# Reading a minibinder's interface with a pyrophosphokinase

A methionine sits in the middle of this site, its flexible, greasy side chain offered from a helix among other nonpolar residues and a border of charged ones. It belongs to our target, 2-amino-4-hydroxy-6-hydroxymethyldihydropteridine pyrophosphokinase from Ignavibacterium.

Target sequence: MSHEQHTAFIGIGSNLGNRIENIRKAVNLINETEGIQLLAVSSVYESLPFGNHNQQNFYNAVIKIQTNLTPFKLFELLKKFELMLGRIHRAHWGPREIDLDILLFNNLILSDDVLTLPHKEMHLRDFVLLPLAEIDRKVIHPVYKLTADQLLNKIKDRTIISKIDEKILKEEKEIG

Our starting minibinder, with 63 residues and three helices: SMEEYAEQFDELLQEFMSTKKKGELTPEEEAYFRREFKKLLEKIFPGDEKEVKFMFDLIFSFQ

In silico complex, binder last:
Amino acid sequence: MSHEQHTAFIGIGSNLGNRIENIRKAVNLINETEGIQLLAVSSVYESLPFGNHNQQNFYNAVIKIQTNLTPFKLFELLKKFELMLGRIHRAHWGPREIDLDILLFNNLILSDDVLTLPHKEMHLRDFVLLPLAEIDRKVIHPVYKLTADQLLNKIKDRTIISKIDEKILKEEKEIG
Amino acid sequence: SMEEYAEQFDELLQEFMSTKKKGELTPEEEAYFRREFKKLLEKIFPGDEKEVKFMFDLIFSFQ
Repeated sequence: MSHEQHTAFIGIGSNLGNRIENIRKAVNLINETEGIQLLAVSSVYESLPFGNHNQQNFYNAVIKIQTNLTPFKLFELLKKFELMLGRIHRAHWGPREIDLDILLFNNLILSDDVLTLPHKEMHLRDFVLLPLAEIDRKVIHPVYKLTADQLLNKIKDRTIISKIDEKILKEEKEIG
Repeated sequence: SMEEYAEQFDELLQEFMSTKKKGELTPEEEAYFRREFKKLLEKIFPGDEKEVKFMFDLIFSFQ
């Protein structure tokens, strides 16, 4: 029995250590997972952290995947990746955080104790909406019925300060 | 160094996931990955049997 293929968007963030490498490693692990195919990857954007704490700026990206995993299986997988990557690098470097969030899963609206879809705050976050719009101009937020660009236009307090030149994917990509 | 061990872990993890994506691991491949992950985890978390076990079980819980 084959499972239906799904489209999902994953938000990726890192604010400690070698942020671009943390994102690259996470994207590679996701793409190498059975039942997942990477469809698109955004540029990396630098954004200001919230609050008065002494934190590094975030690097953020969004990826689009095709998967036969259920939303809960995908969630569990991403949490395992967060734990593995975070714990290995924290052992001797201090905190090295990677955040992996499901933003959208098809047009599913889900409210559960452990998983909310669409992501409950994505519509408020320029560092999510800008890279999302970059890789899929037509995707609709199923609750607000607006594209990422339209939601982005509603945000007054921007946190993105730059677009990073370094690429997530290696240079092997050719336009054929 | 500990940075080198963490880098080796990341590389081994990528190799592990890539090999599993190609198909089920052979008994020889599974023994290799279990051995190499155990060795690296013991270097990264020296003397911390709880953390080594936690991470080892986490790695091998992927289906």

Every structure and binding outcome here is computed, with no measured affinity behind it. Each step mutates the best design so far, called the template, and is compared with it. Only a variant that ranks higher carries its mutations forward.

## Step 1: I44F

Does I44F represent an improvement in binding to the target?

Prediction: No, a regression. In binder helix 2, Ile44 rests against the target's Ile88. Phenylalanine is also nonpolar but may be too bulky here; the variant cannot be placed reliably, so its contacts cannot tell us.

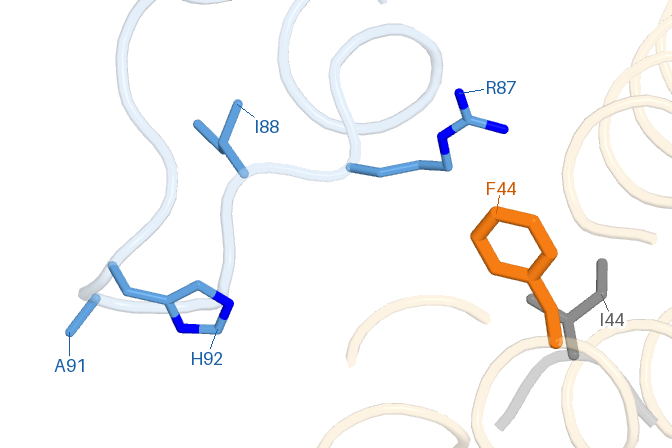
I44F near target Arg87, Ile88, Ala91 and His92, with the old side chain gray, the new one orange and target residues blue. These views use one predicted model apiece and draw its polar contacts as dashes; some don't hold up in repeat predictions, and the text doesn't count them.

## Step 2: E3D and D10G

What is your view: do E3D and D10G make the binder stick better?

Prediction: No, binding stays roughly where it was. In helix 1, the shorter Asp3 still meets target Trp93. Gly10 gives up aspartate's salt bridge to target Lys25 and hydrogen bond to His89, while binder Gln14 reaches target Asn28. Those lost bonds may be worth little, or may be compensated. The template stays.

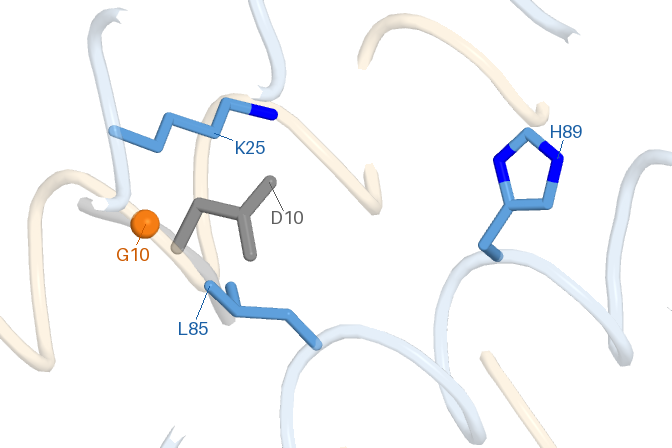
D10G beside target Lys25, Leu85 and His89.

## Step 3: A6Q

Would the A6Q variant bind more weakly than the template, or more strongly?

Prediction: More strongly, most likely. Ala6 in helix 1 only grazes the target's Ile88 and His89. Glutamine lies against His89 and hydrogen-bonds to the Ile88 backbone, so its reach and amide tip plausibly explain the gain. A6Q enters the template.

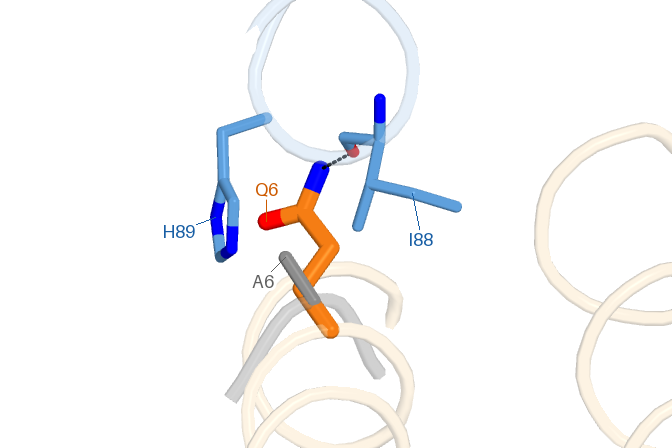
A6Q beside target Ile88 and His89.

## Step 4: S18A and F45L

With S18A and F45L, does the binder hold more tightly than the template?

Prediction: No; binding is weaker. Alanine lacks the hydroxyl through which Ser18, in helix 1, hydrogen-bonds to target Glu32. In the loop after helix 2, leucine loses Phe45's contact with target Ile88. Either loss could matter, despite a new salt bridge from binder Glu7 to target Lys25.

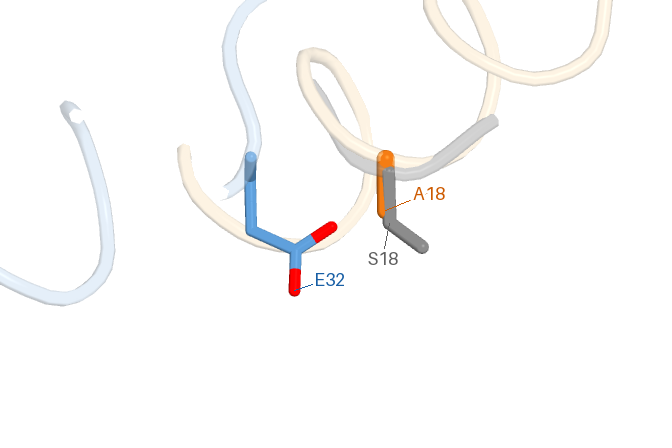
S18A beside target Glu32.

## Step 5: Q6Y and F45E

Is the pairing of Q6Y and F45E an improvement?

Prediction: No, a large regression. The binder loses the amide bonded to the backbone of target Ile88, and a charge replaces the ring lying against that same residue. Both are plausible costs, but the modelled complex is too uncertain to show what happens.

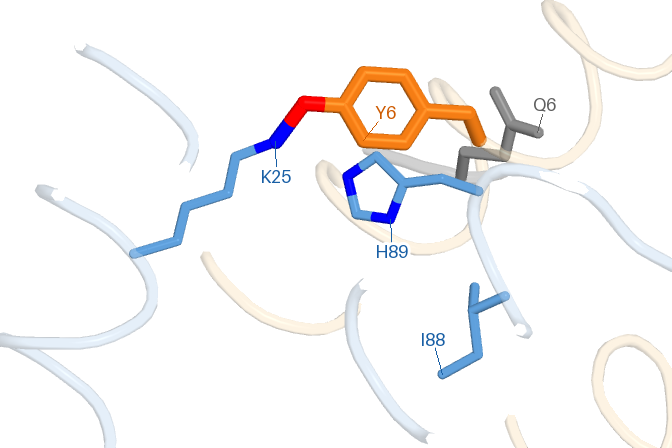
Q6Y near target Lys25, Ile88 and His89.

## Step 6: E29K and F62I

Would you expect E29K and F62I to help the binder stick?

Prediction: Yes, they improve binding. Near the binder's end, Phe62 touches target Lys80, Phe81 and Met84, whereas isoleucine keeps only Met84. Binder position 29, in helix 2, makes no lasting contact with either charge. Binder Gln14 picks up target Asn28, but the contacts do not readily explain the gain. Both mutations go forward, their separate effects unknown.

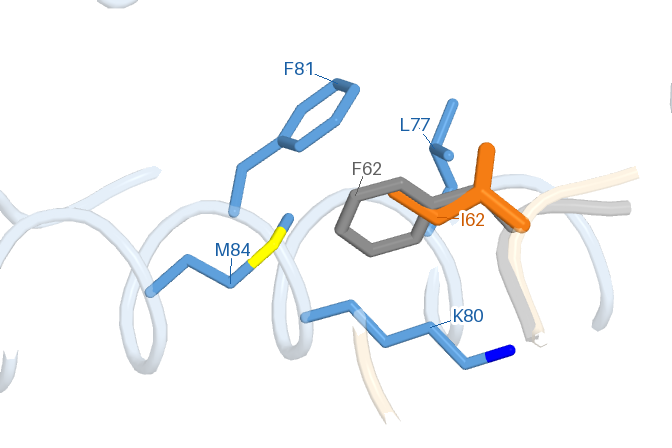
F62I among target Leu77, Lys80, Phe81 and Met84.

## Step 7: L13Y and E51F

Would L13Y with E51F weaken binding, or strengthen it?

Prediction: Weaken it greatly, most likely. Leu13 in helix 1 nestles against target Leu29 and Met84, and Glu51 in helix 3 forms a salt bridge with target Arg87. Tyrosine may crowd the first spot, and phenylalanine cannot pair with a charge. With no trustworthy placement of the variant, this remains inference.

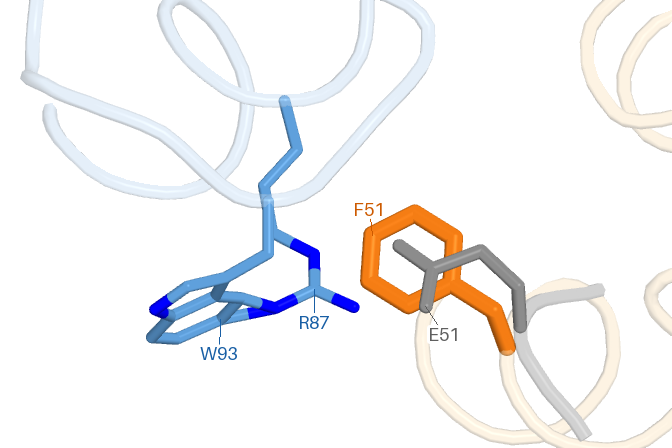
E51F, laid onto the earlier design's pose, near target Arg87 and Trp93.

## Step 8: S61E

Does the S61E variant bind more tightly than the template?

Prediction: No; binding is weaker. Ser61 in helix 3 hydrogen-bonds to target Lys80 through both backbone and side chain. Glutamate keeps only the backbone bond and forms no salt bridge. The short hydroxyl seems better positioned for this lysine than a longer acid.

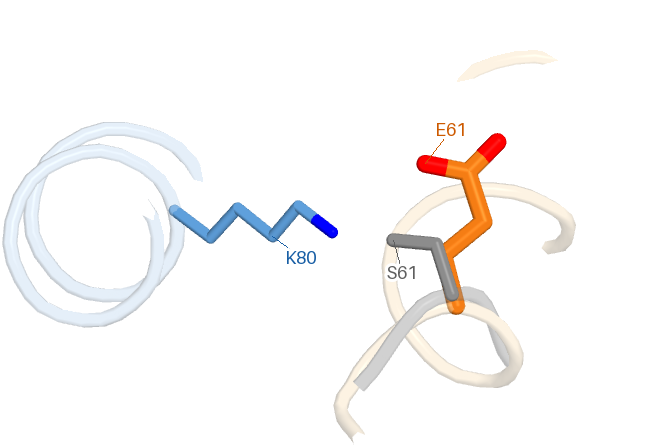
S61E beside target Lys80.

## Step 9: D10Y

Does D10Y represent an improvement in binding?

Prediction: Yes, a large one. Binder Asp10 has a salt bridge with target Lys25. Tyrosine trades it for packing across the target's Lys25 and Leu29 and a hydrogen bond to Asn28, while binder Glu7 takes over the charge pairing. The ring probably helps by covering nonpolar surface, including the lysine's hydrocarbon stem. D10Y joins the template.

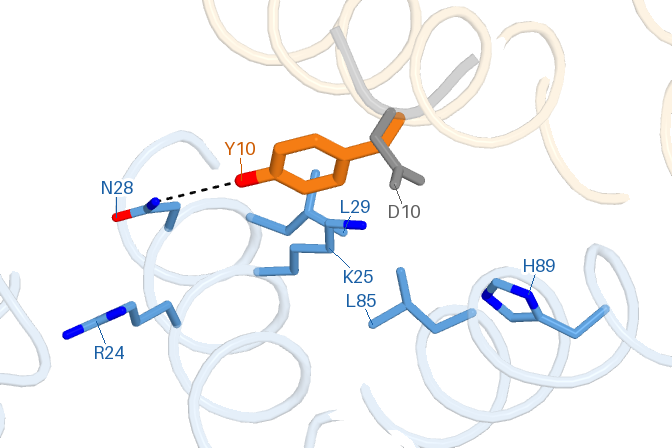
D10Y among target Arg24, Lys25, Asn28, Leu29, Leu85 and His89.

## Step 10: L58F

What do you think: does L58F make the binder stick better?

Prediction: No, it makes binding far worse. Leu58 in helix 3 sits against target Lys80, Leu83 and Met84, and so does phenylalanine. The contacts alone do not explain such a drop; perhaps the broad, rigid ring fits this spot poorly.

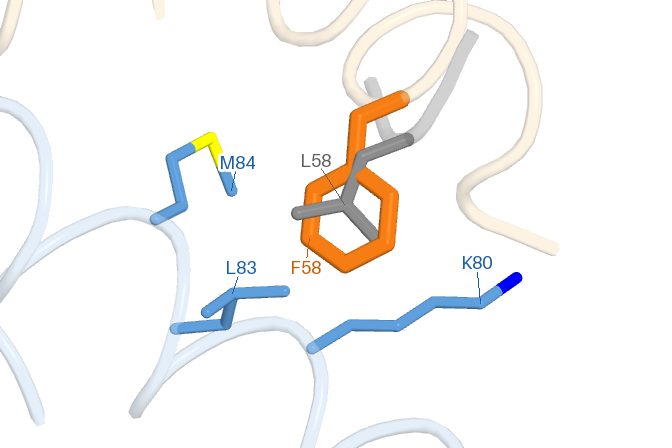
L58F against target Lys80, Leu83 and Met84.

## Step 11: Q6A

Would Q6A leave binding weaker than the template's, or stronger?

Prediction: Weaker, most likely. Returning to alanine removes the hydrogen bonds to target His89 and the Ile88 backbone, leaving only a faint touch on Ile88. This mirrors step 3 and suggests that the binder's glutamine still matters alongside its Tyr10.

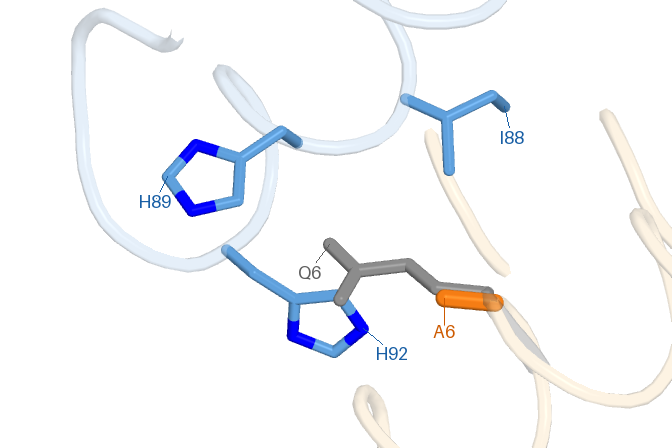
Q6A near target Ile88, His89 and His92.

## Step 12: L13A and E51G

Do L13A and E51G together give tighter binding?

Prediction: No; binding is weaker. Ala13 scarcely reaches target Leu29 and Met84, and Gly51 loses the salt bridge to target Arg87, although binder Asp48 forms one instead. Lost packing and glycine's tendency to loosen a helix are both possible causes, and we cannot separate them.

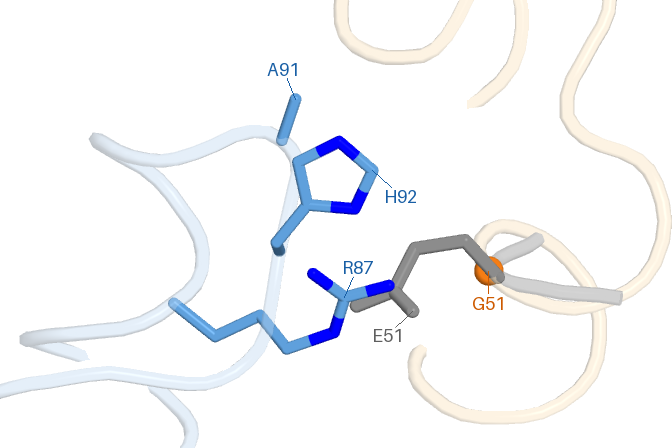
E51G near target Arg87, Ala91 and His92.

## Step 13: E7D and K21Q

Is the variant with E7D and K21Q an improvement?

Prediction: No, a large regression. In helix 1, Asp7 falls short of glutamate's salt bridge to target Lys25. Binder Lys21 hydrogen-bonds to the target backbone at Asn31 and Ile36; glutamine bonds at Asn31 and Thr33 instead. Reach or charge may matter at either position.

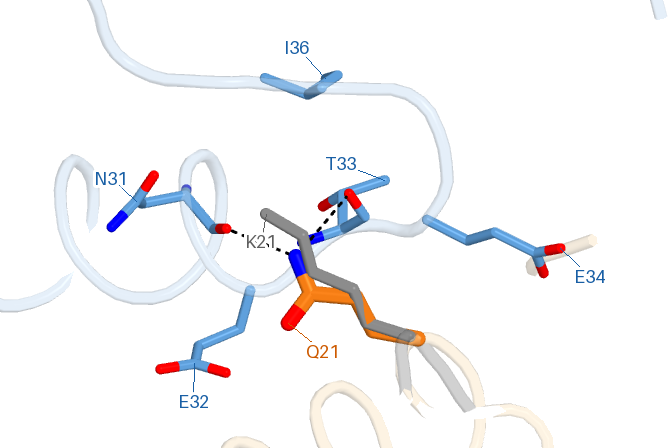
K21Q beside target Asn31, Glu32, Thr33, Glu34 and Ile36.

## Step 14: F9Y and K21R

In your judgment, do F9Y and K21R help the binder stick?

Prediction: No, they make binding worse. In helix 1, Tyr9 keeps phenylalanine's contact with target Ile88 and adds a hydrogen bond to the Met84 backbone. Binder Arg21 gains a salt bridge to target Glu32 but abandons lysine's backbone bonds. Those bonds may be worth more, though neither mutation is tested alone.

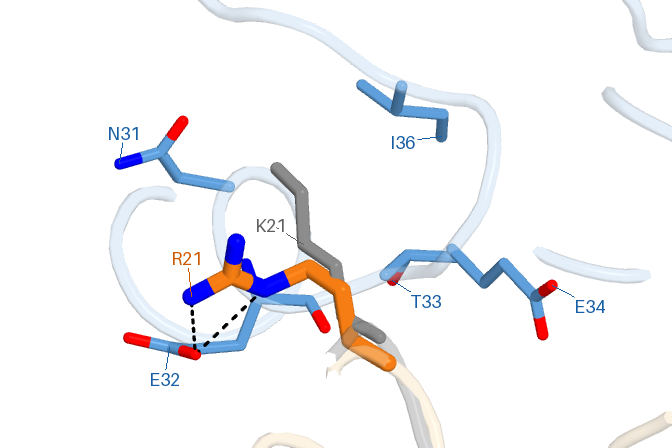
K21R beside target Asn31, Glu32, Thr33, Glu34 and Ile36.

## Step 15: L58R

Would the L58R variant bind more weakly, or more strongly?

Prediction: Far more weakly, most likely. Arginine keeps leucine's contact with target Leu83 but loses Lys80 and Met84, and it brings positive charge to an already basic helix. Taken with L58F, this suggests that the spot needs both nonpolar character and a compact shape.

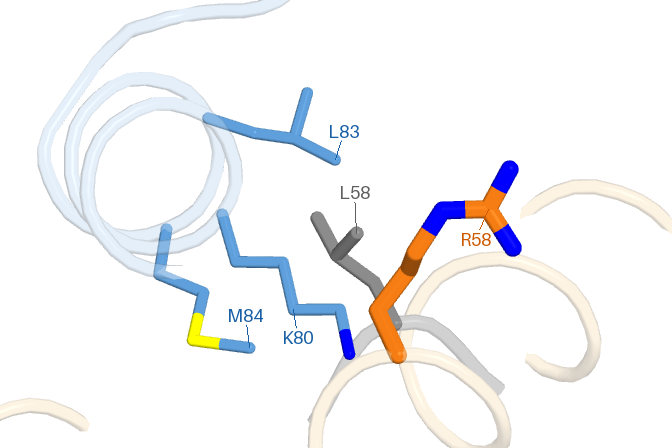
L58R near target Lys80, Leu83 and Met84.

## Step 16: I44E and M55F

With I44E and M55F, is binding tighter than the template's?

Prediction: No; it is weaker. Binder position 44 shifts from target Ile88 to His89, and position 55, in helix 3, from target Met84 to Ile88. The binder also loses Gln6's bond to the target backbone and Glu51's salt bridge. The new charge or the new bulk may disturb the surrounding fit.

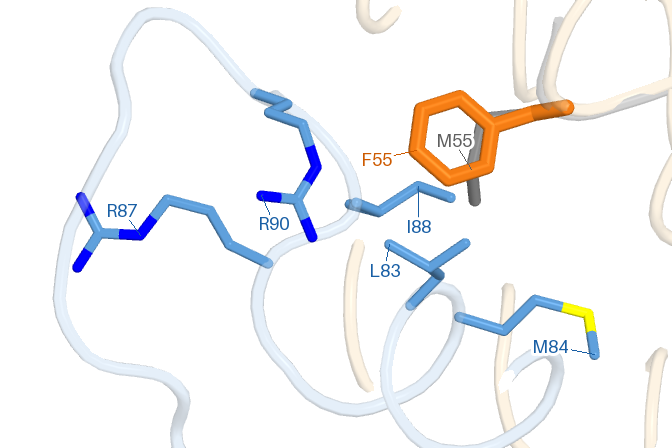
M55F among target Leu83, Met84, Arg87, Ile88 and Arg90.

## Step 17: Y10I

Does Y10I improve on the template?

Prediction: No; binding is neither better nor worse. Isoleucine loses tyrosine's contacts with target Asn28 and Leu29 but lies against Lys25 and Ile88, while binder Gln14 covers target Leu29. Nonpolar packing therefore seems more important here than the hydroxyl's hydrogen bond. The template keeps Tyr10.

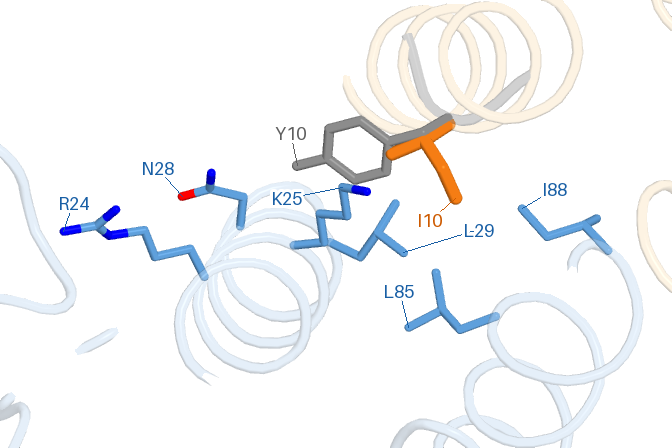
Y10I among target Arg24, Lys25, Asn28, Leu29, Leu85 and Ile88.

## Step 18: F9I

Would you say F9I makes the binder stick better?

Prediction: No, it makes binding worse. Isoleucine still touches target Ile88, but binder Ile44 and Phe45 no longer do, and binder Gln6 loses its hydrogen bond to target His89. The Phe9 ring may help hold its neighbors in place.

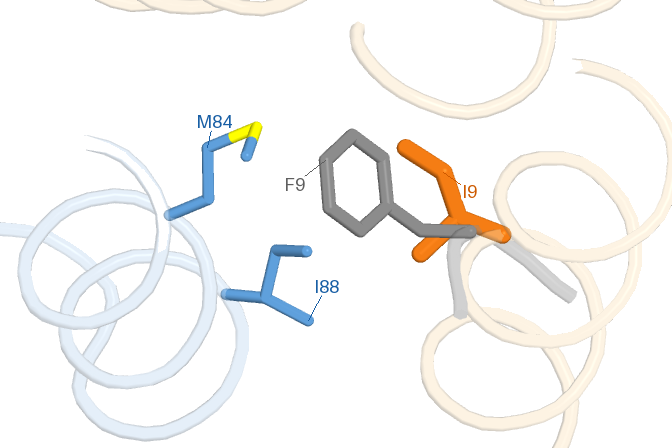
F9I beside target Met84 and Ile88.

## Step 19: M17L and K20M

Would M17L with K20M make binding weaker, or stronger?

Prediction: Stronger, most likely. In helix 1, Leu17 keeps methionine's contacts with target Glu32 and Phe81 and exchanges Thr33 for Leu29. Binder position 20 only brushes target Glu34, before and after, while binder Ile59 now meets target Met84. Better nonpolar packing is a plausible cause, but the credit belongs to the pair, and both are kept.

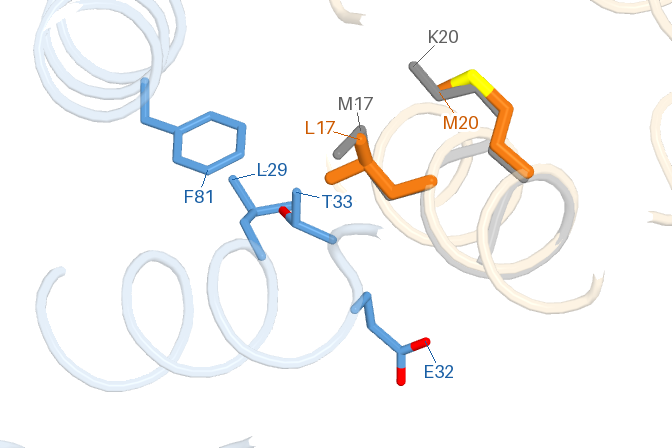
M17L and K20M with target Leu29, Glu32, Thr33 and Phe81.

## What does this target want?

The best design carries A6Q, D10Y, M17L, K20M, E29K and F62I. Its interface is modelled with confidence, and it is predicted to bind far better than the start.

Final sequence: SMEEYQEQFYELLQEFLSTMKKGELTPEKEAYFRREFKKLLEKIFPGDEKEVKFMFDLIFSIQ

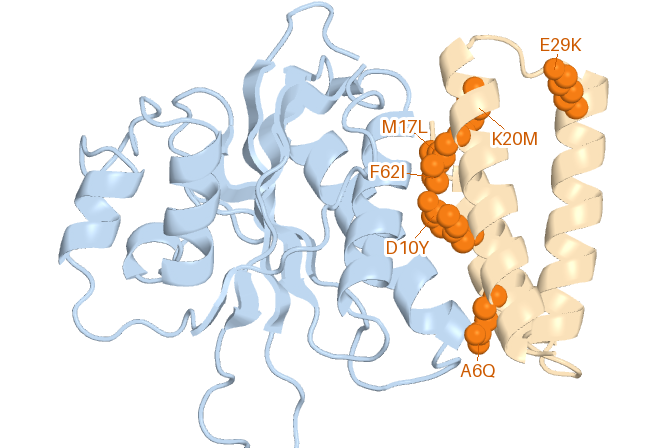
The final complex, with the target pale blue, the binder pale orange and side chains that differ from the start as orange spheres.

The predictions favor a closely fitted nonpolar center. Binder Leu13, Leu17, Met55, Leu58, Ile59 and Ile62 cover the target patch around Leu29, Phe81 and Met84, while binder Phe9, Ile44 and Phe45 surround target Ile88. Single mutations support leucine at 58, phenylalanine at 9 and isoleucine at 44. Position 10 does best with substantial nonpolar surface, from tyrosine or isoleucine.

Around that center, they favor polar side chains of suitable reach: glutamine at 6 for target His89 and the Ile88 backbone, and serine at 61 for target Lys80. Binder Glu7, Ser18, Lys21 and Glu51 meet the target's Lys25, Glu32, backbone at Asn31 and Ile36, and Arg87, respectively. They look worth keeping, though the evidence comes from paired mutations.

The predictions argue against phenylalanine at 44 or 58, against putting charge into the nonpolar contacts, and against assuming that a nearby opposite charge is worth more than a well-placed hydrogen bond.